The starting design was an antibody Fv directed at an acyltransferase, or possibly one domain of it.

Target: MIGRNVTISGGVSFVSHSDCNRSPWLKEKFPRETGAITVEDGAWIGFGATILPGVTIASQSVVAAGAVVTDDTVSQTVVGGCPATQVSKI

Starting design: VH: EVQLVESGGGLVQPGGSLRLSCAASGFTVSDYQIHWVRQAPGKGLEWVARILLMVNLPRYADSVKGRFTISADTSKNTAYLQMNSLRAEDTAVYYCAKSDVFQPGHALDVWGQGTLVTVSS VL: DIQMTQSPSSLSASVGDRVTITCRASQDIYDLGKNLLAWYQQKPGKAPKLLIYWASTLQSGVPSRFSGSGSGTDFTLTISSLQPEDFATYYCQQGDELPLTFGQGTKVEIK

This is the structural model for those sequences.
């Protein structure tokens, strides 16, 4: 599920094993599964990030380019790296 | 060359309004945090507001909340500070400055030259 | 809000002197693996210029005679050999939380 005013840069992978029909550029051959990914309002996801199953990208949070997000993010924080951890706050 | 240039300062009566502009060159305002910092004559530095366009997140000092609005126009690469209900204590030189959202600590690495706002009867 | 207190308010020094300025935060500003303190130089009629961030990291283009130290709540800016262009007012700033807050400034004067 993708909220309002979300920015998703190119090359982002949502690894949920669900078909993410709400984002045409995210269409991959993964079957629909229970590990759904949520992107809340105002989130910003950098180029080439990977979001793992069951993760929520919190509202107005920033995912740095190339990050591998394994756990929910916190609103109004910046995460990066693999595994992604907080690297800054807003 | 990375630059910030403020404009729009002037003399205004209490209760009046002004809009300050912060024109950026050499970088894109939507990629950074843009701050306003003010300095009353003969006094120190006071942070006023910040905008982060990536997530549309303005923040304000308590002294200006409800009266000032920070915004930006990406097509003009310019940030703005709309100042309403101005008071004598708002008299200051207003600087805009930038910081990097991916580096913790909000260090202000580029500053404009400042624009003077005088609020007096 | 985090209060920042500088000492001294002013000092007089000669070219070649070692100058130290201290800054104290009202709470620990070590966060996210860094001491979130910056130092600025401001000359009359000019905007502040960033000298040091993360307490001890020198900003690009700043002469190596400037250095920063300290951790937690107590920080020091050192100018190892004062030059004529270093007569200015210096500010510390915490960046751990909003509102950003500055010390009251230290004026370094020629004598």

Every structure here, and every effect on binding, was computed rather than measured. Numbering runs sequentially along each chain, and residues without a VH or VL label belong to the target.

The Fv sat around the target's C-terminal end. CDR-H2 reached the loop residues Trp44, Gln60 and Gln76, with VH Arg50, VH Leu52 and VH Leu57 gathered against the terminal Ile90. CDR-H3 covered Val62, Ala64 and Val78 and met a strand at Ser88. The light chain lay along that same strand, forming salt bridges to Lys89. Each round was compared with the parent, the best design up to that point.

Round 1 put phenylalanine in place of VH Val55, methionine in place of VH Leu57, serine in place of VH Pro104 and asparagine in place of VL Asp31. The valine had packed on Gln60 and hydrogen-bonded to it through the backbone. The leucine had touched Gln76 and Ile90, the proline had touched Ser88, and the aspartate had paired with Lys89. For this combination, the model expected binding to fall sharply. No reliable pose emerged. Added bulk or the lost charge could have been responsible, but the effects could not be separated.

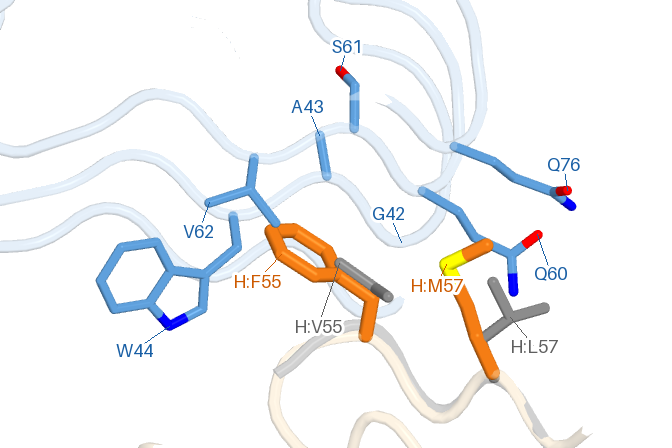
VH Val55Phe and Leu57Met overlaid on the parent's pose near Trp44, Gln60 and Gln76, with old side chains gray, new ones orange and target residues blue. In every panel, a dashed line is a polar contact in that particular model; the text follows the consensus of the predictions, so the two can differ.

Round 2 tried isoleucine in place of VL Leu32, the CDR-L1 residue lying against Gln86, Ser88 and Lys89. The variant was scored against the parent, and its predicted binding was far worse. It could not be placed with confidence. Isoleucine is as hydrophobic as leucine but branches nearer the backbone, which suggested that shape mattered here.

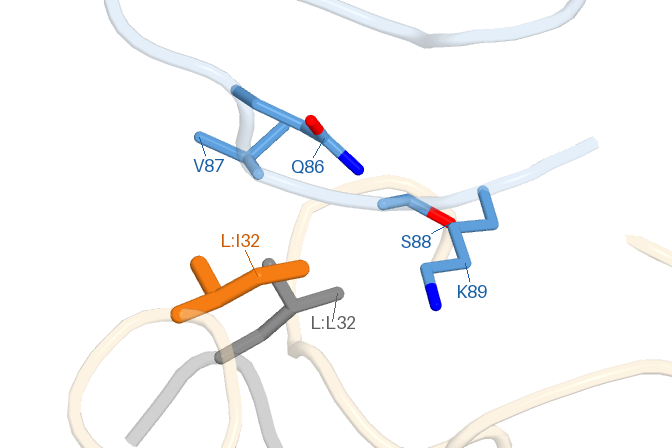
VL Leu32Ile beside the target's Gln86, Val87, Ser88 and Lys89.

Round 3 combined serine in place of VH Val55, histidine in place of VH Phe102, glycine in place of VL Asp31 and threonine in place of VL Asp96. The valine had met Gln60, the phenylalanine had covered Val62, Ala64 and Val78, and the aspartates had paired with Lys89. The variant was predicted to bind the target far worse. Its pose was uncertain. Removing the acids while making a hydrophobic contact more polar offered several possible causes.

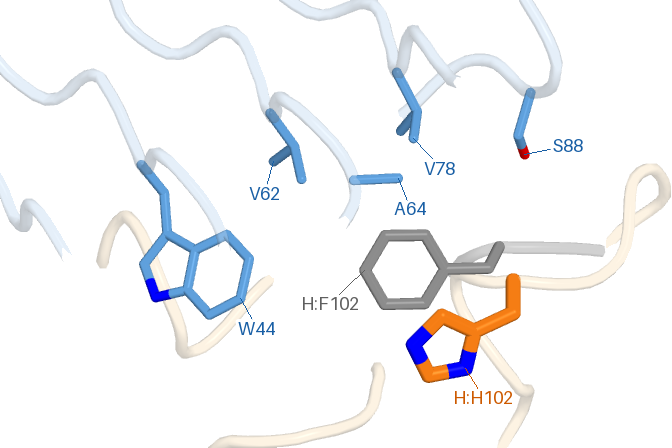
VH Phe102His overlaid on the parent's pose among Trp44, Val62, Ala64 and Val78.

Round 4 placed glycine alone at VH Phe102, the CDR-H3 ring resting on Val62, Ala64 and Val78. The model expected binding to drop steeply. It found no convincing arrangement. Glycine would leave that nonpolar patch uncovered and might also loosen the loop.

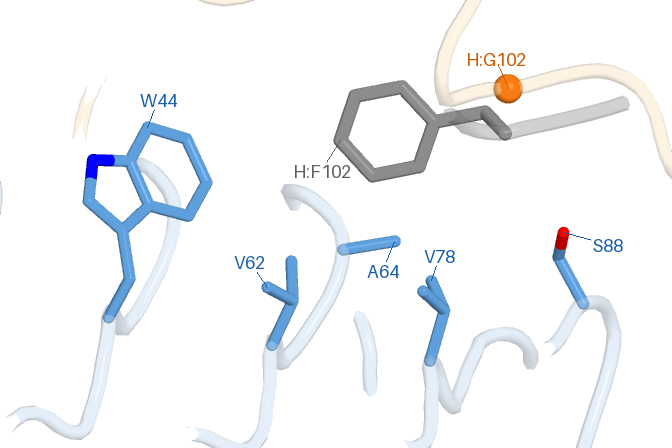
VH Phe102Gly overlaid on the parent's pose, facing Val62, Ala64 and Val78.

Round 5 tested asparagine in place of the same VH Phe102, over the same patch. Against the parent, its computed binding was judged far worse. Again the pose was unresolved. A small amide is a poor partner for valine and alanine side chains, and together with the glycine result this pointed to a need for a large hydrophobic surface.

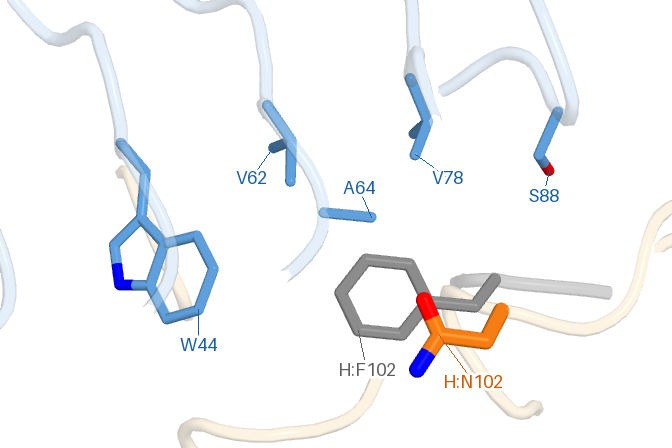
VH Phe102Asn overlaid on the parent's pose near Val62, Ala64 and Val78.

Round 6 introduced leucine in place of VH Arg59, serine in place of VH Val101, tyrosine in place of VH His106 and glutamine in place of VL Asp31. The arginine had hydrogen-bonded to Gln76, and the valine's backbone to Ser88. The histidine had only grazed Lys89 and Ile90, while the aspartate had paired with Lys89. The variant was predicted to bind much more weakly. No dependable complex resulted. Leucine cannot supply arginine's hydrogen bond, and glutamine cannot form a salt bridge, though neither loss was isolated.

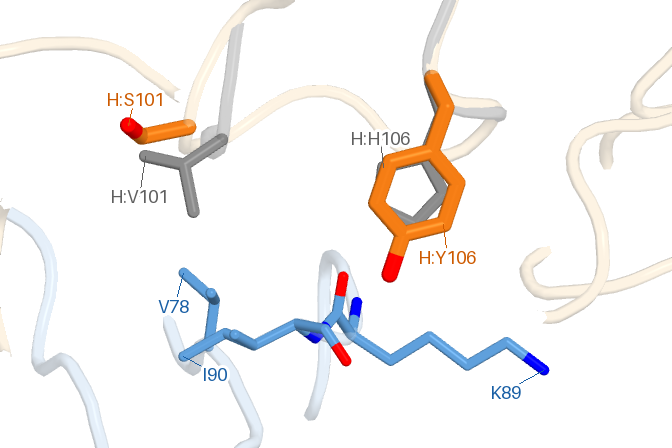
VH His106Tyr and Val101Ser overlaid on the parent's pose near Val78, Lys89 and Ile90.

Round 7 brought valine in place of VH Leu57, serine in place of VH Gln103, asparagine in place of VL Leu32 and aspartate in place of VL Glu97. VH Leu57 had packed on Gln76 and Ile90, and VL Leu32 on Gln86, Ser88 and Lys89. The glutamine had just brushed Ser88, and the glutamate had no persistent contact. For this set, the model expected a large fall in binding. The Fv had no settled position. Given round 2, replacing VL Leu32 was a plausible but unproven cause.

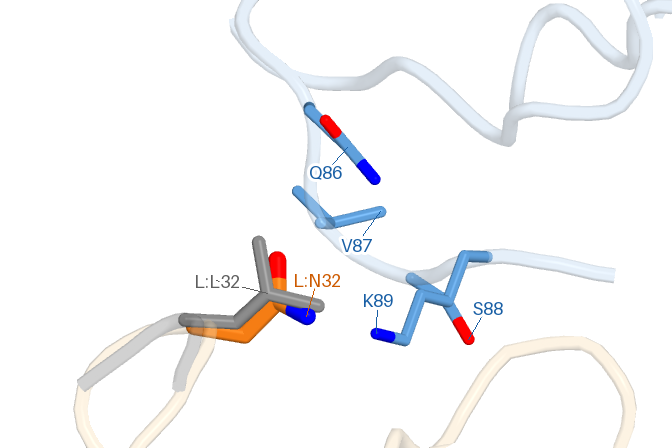
VL Leu32Asn overlaid on the parent's pose along Gln86, Ser88 and Lys89.

Round 8 put glycine in place of VH Pro104, which had rested against Ser88. Compared with the parent, its predicted binding was judged far worse. No trustworthy pose was found. Proline restricts the backbone and glycine frees it, so the mutation may have cost CDR-H3 its shape as well as a contact.

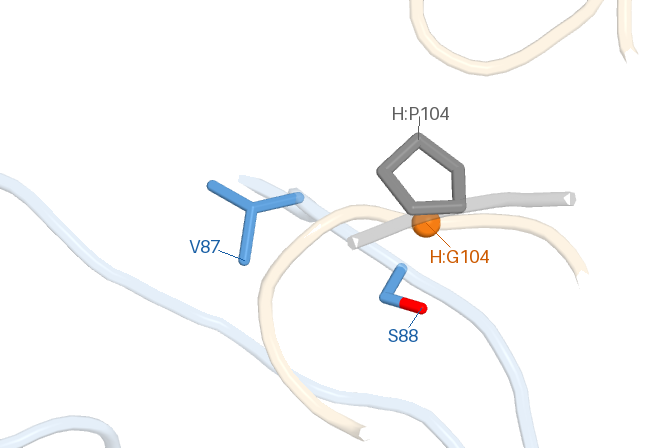
VH Pro104Gly overlaid on the parent's pose beside Val87 and Ser88.

Round 9 tried serine in place of VL Leu32, on the strand from Gln86 to Lys89. The variant was predicted to bind the target far less well. Its placement was unreliable. With both a small polar residue and an isomer faring badly, the site seemed to need leucine's particular reach and branching.

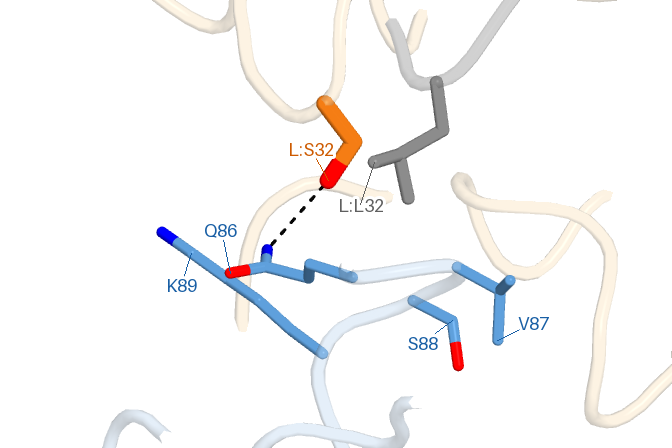
VL Leu32Ser next to Gln86, Ser88 and Lys89.

Round 10 placed glutamate at VH Val55, whose side chain and backbone had both met Gln60. The model expected binding to fall markedly. There was no firm pose to inspect. A longer, charged side chain may have been hard to accommodate where a compact nonpolar one had fitted.

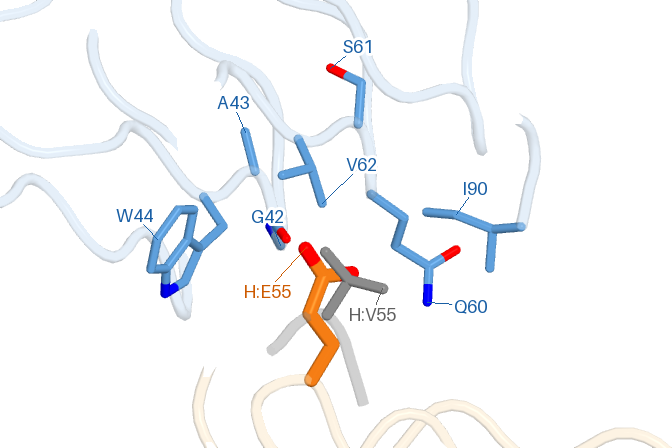
VH Val55Glu overlaid on the parent's pose near Gly42, Trp44 and Gln60.

Round 11 put arginine in place of VH Met54, the CDR-H2 residue packed against Trp44. The variant was scored against the parent, and its predicted binding was better. The arginine kept Trp44 and also reached Thr7. Elsewhere, VH Val55 gained contact with Gly42, and VH Val101 with Trp44 and Val62. Arginine's long chain and flat, charged tip suit an aromatic neighbor, and may have helped both loops settle closer. This variant became the parent.

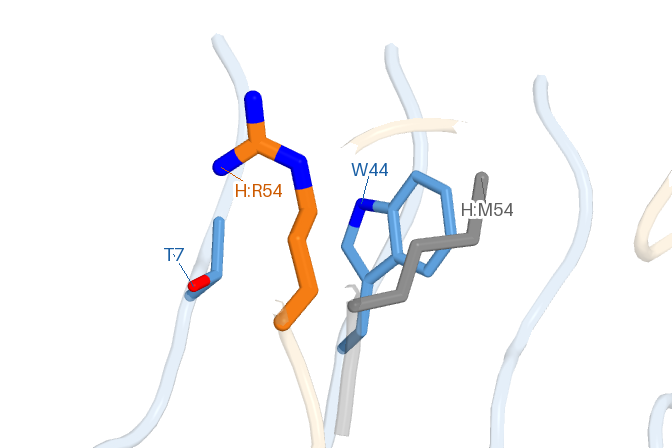
VH Met54Arg with the target's Thr7 and Trp44.

Round 12 combined lysine in place of VH Gln33, methionine in place of VH Arg54, tyrosine in place of VH Val55 and isoleucine in place of VH Phe102. The glutamine had lightly touched Ile90, the arginine had met Thr7 and Trp44, and the valine Gly42 and Gln60. The phenylalanine had spanned Trp44, Val62, Ala64 and Val78. The variant was predicted to bind far worse. No clear pose remained. Methionine had supported a pose in the starting design, so the other mutations were likelier causes of so large a loss.

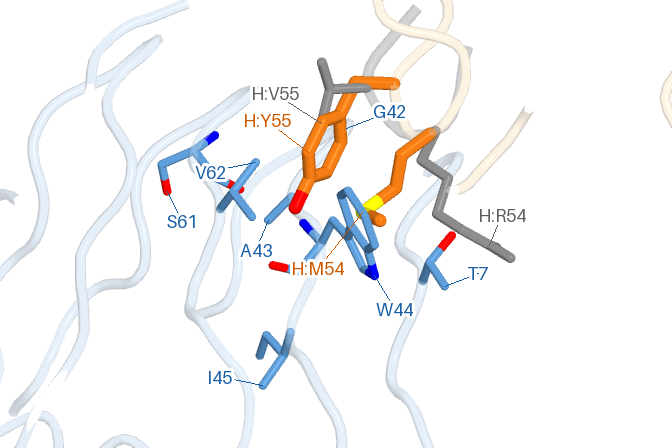
VH Val55Tyr and Arg54Met overlaid on the parent's pose near Thr7, Gly42 and Trp44.

Round 13 tested glutamate in place of VL Asp96, the CDR-L3 residue holding Lys89 through a salt bridge and a backbone hydrogen bond. The model expected binding to hold. Both interactions survived, probably because the flexible lysine could accommodate a longer acid. The parent was retained.

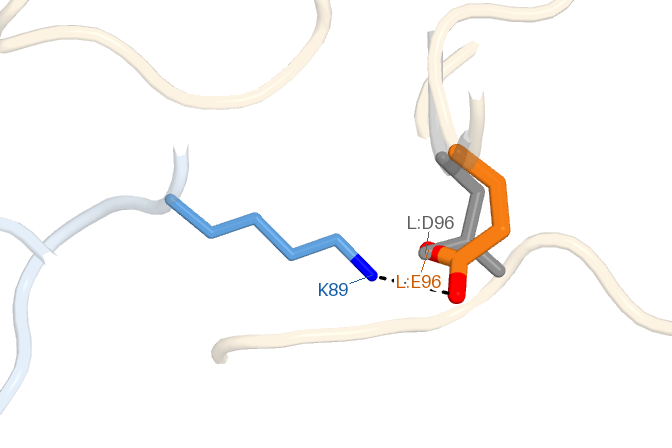
VL Asp96Glu and the target's Lys89.

Round 14 put valine in place of VH Leu52, which had packed on Ile90. Set against the parent, its computed binding was judged about equal. Valine still touched Ile90, suggesting that a shorter hydrophobic side chain was enough. The mutation was not carried forward.

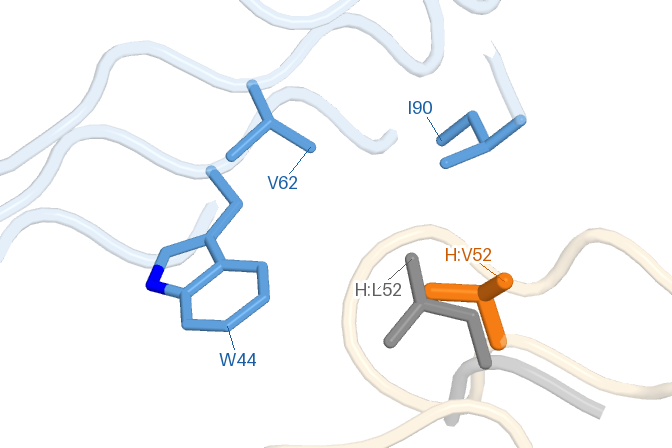
VH Leu52Val with Trp44, Val62 and Ile90.

Round 15 tried isoleucine in place of VH Pro58, a CDR-H2 residue with no lasting target contact. The variant was predicted to bind the target better. The isoleucine made no lasting contact either, but VH Val55 now packed on Trp44 and VL Leu32 regained a contact with Lys89 that had lapsed. Removing proline may have let the loop adjust, though the contacts did not directly explain the gain. This became the parent.

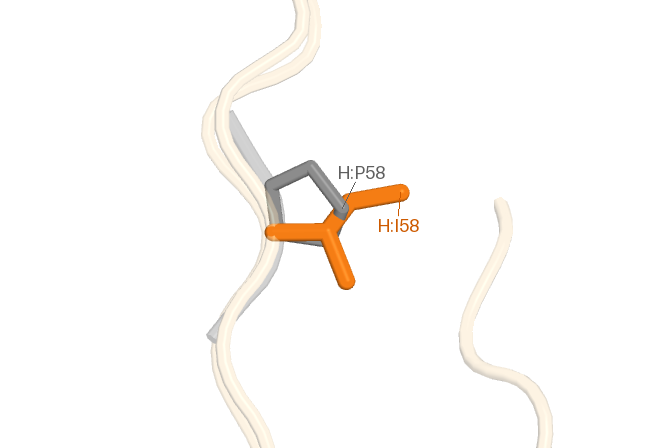
VH Pro58Ile, with no target residue near enough to be drawn.

Round 16 introduced leucine in place of VH Arg54, asparagine in place of VH Val55, valine in place of VH Pro104 and glutamate in place of VL Asp31. The arginine had touched Thr7 and Trp44, and the valine Gly42, Trp44 and Gln60. The proline had met Ser88, and the aspartate Lys89. For these mutations, the model expected a steep fall in binding. It gave no credible pose. Mutating VH Val55 or VH Pro104 alone had been costly before, but blame could not be assigned here.

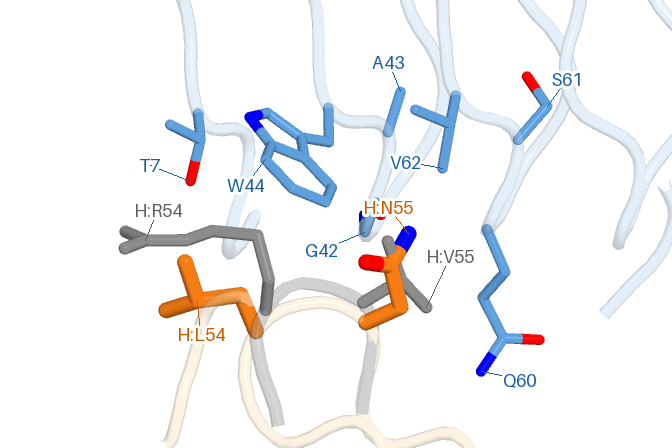
VH Val55Asn and Arg54Leu overlaid on the parent's pose near Thr7, Trp44 and Gln60.

Round 17 repeated glutamate in place of VL Asp96, the partner of Lys89, on the newer parent. Its predicted binding was judged roughly equivalent. The salt bridge and backbone hydrogen bond persisted, although VL Leu32 lost its packing on Lys89. Charge again appeared to matter more than length, and the parent kept aspartate.

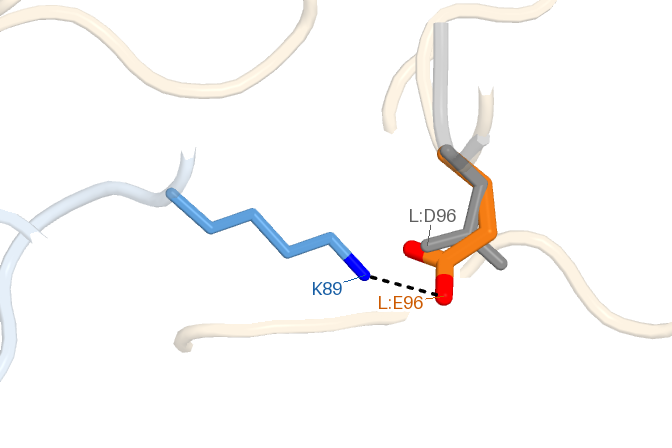
VL Asp96Glu beside Lys89.

Round 18 combined isoleucine in place of VH Gln33, valine in place of VH Leu57, arginine in place of VH Ala107 and proline in place of VL Leu98. VH Leu57 had packed on Gln76 and Ile90, the glutamine had skimmed Ile90, and the others had no steady contact. The variant was predicted to bind better.

Of the new residues, only VH Val57 consistently touched the target, adding Gln60 to Gln76 and Ile90. VH Arg59 and VH His106 gained hydrogen bonds to the backbones of Ile90 and Lys89, respectively. The backbone of VH Gln103 bonded to Ser88, while VH Pro104 lost its packing there. The loops may have reseated around the target's terminus, but no single mutation could be credited. All four were kept.

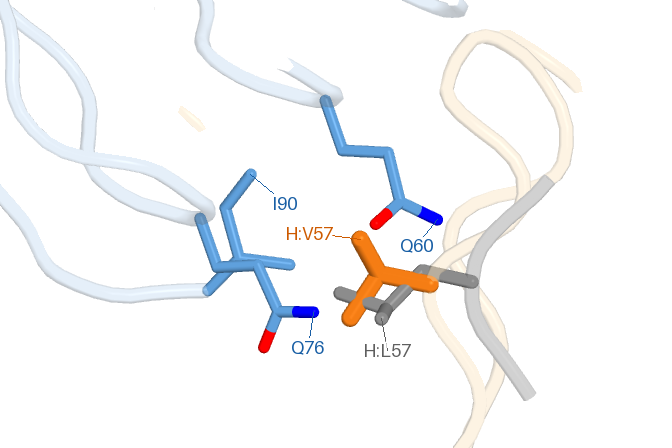
VH Leu57Val among Gln60, Gln76 and Ile90.

The round 18 variant was the best design overall, with a confidently modelled interface and far better predicted binding than the start. It carried VH Ile33, Arg54, Val57, Ile58 and Arg107, together with VL Pro98.

Final design: VH: EVQLVESGGGLVQPGGSLRLSCAASGFTVSDYIIHWVRQAPGKGLEWVARILLRVNVIRYADSVKGRFTISADTSKNTAYLQMNSLRAEDTAVYYCAKSDVFQPGHRLDVWGQGTLVTVSS VL: DIQMTQSPSSLSASVGDRVTITCRASQDIYDLGKNLLAWYQQKPGKAPKLLIYWASTLQSGVPSRFSGSGSGTDFTLTISSLQPEDFATYYCQQGDEPPLTFGQGTKVEIK

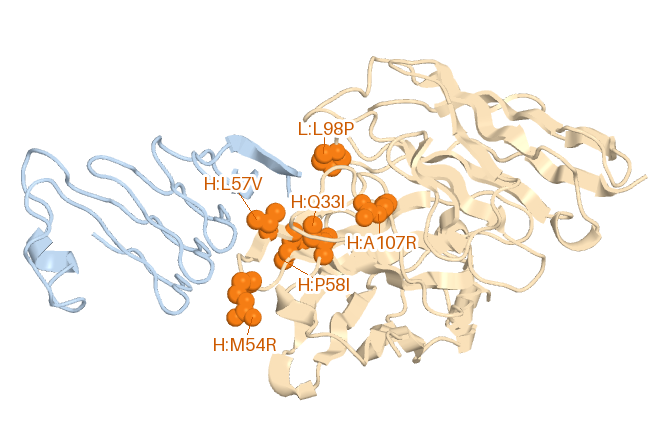
The final complex, with the target pale blue, the binder pale orange and the side chains that differ from the start as orange spheres.

For this target, the predictions favored a large aromatic side chain at VH 102 over Trp44, Val62, Ala64 and Val78, and leucine specifically at VL 32 along the terminal strand. They favored arginine at VH 54 against Thr7 and Trp44, and compact valine at VH 55 beside Gln60. Ile90 suited aliphatic partners, with leucine or valine serving at VH 52 and VH 57, and its backbone accepted hydrogen bonds from VH Arg50 and VH Arg59. Lys89 was paired with acids at VL 31 and VL 96. Either acid served at VL 96, while VL Asp31 was never tested alone.

The predictions argued against small or polar residues at VH 102 and VL 32, even isoleucine at VL 32, glutamate at VH 55 and glycine at VH 104. They also favored isoleucine over proline at VH 58, so loop positions just outside the interface deserved attention too.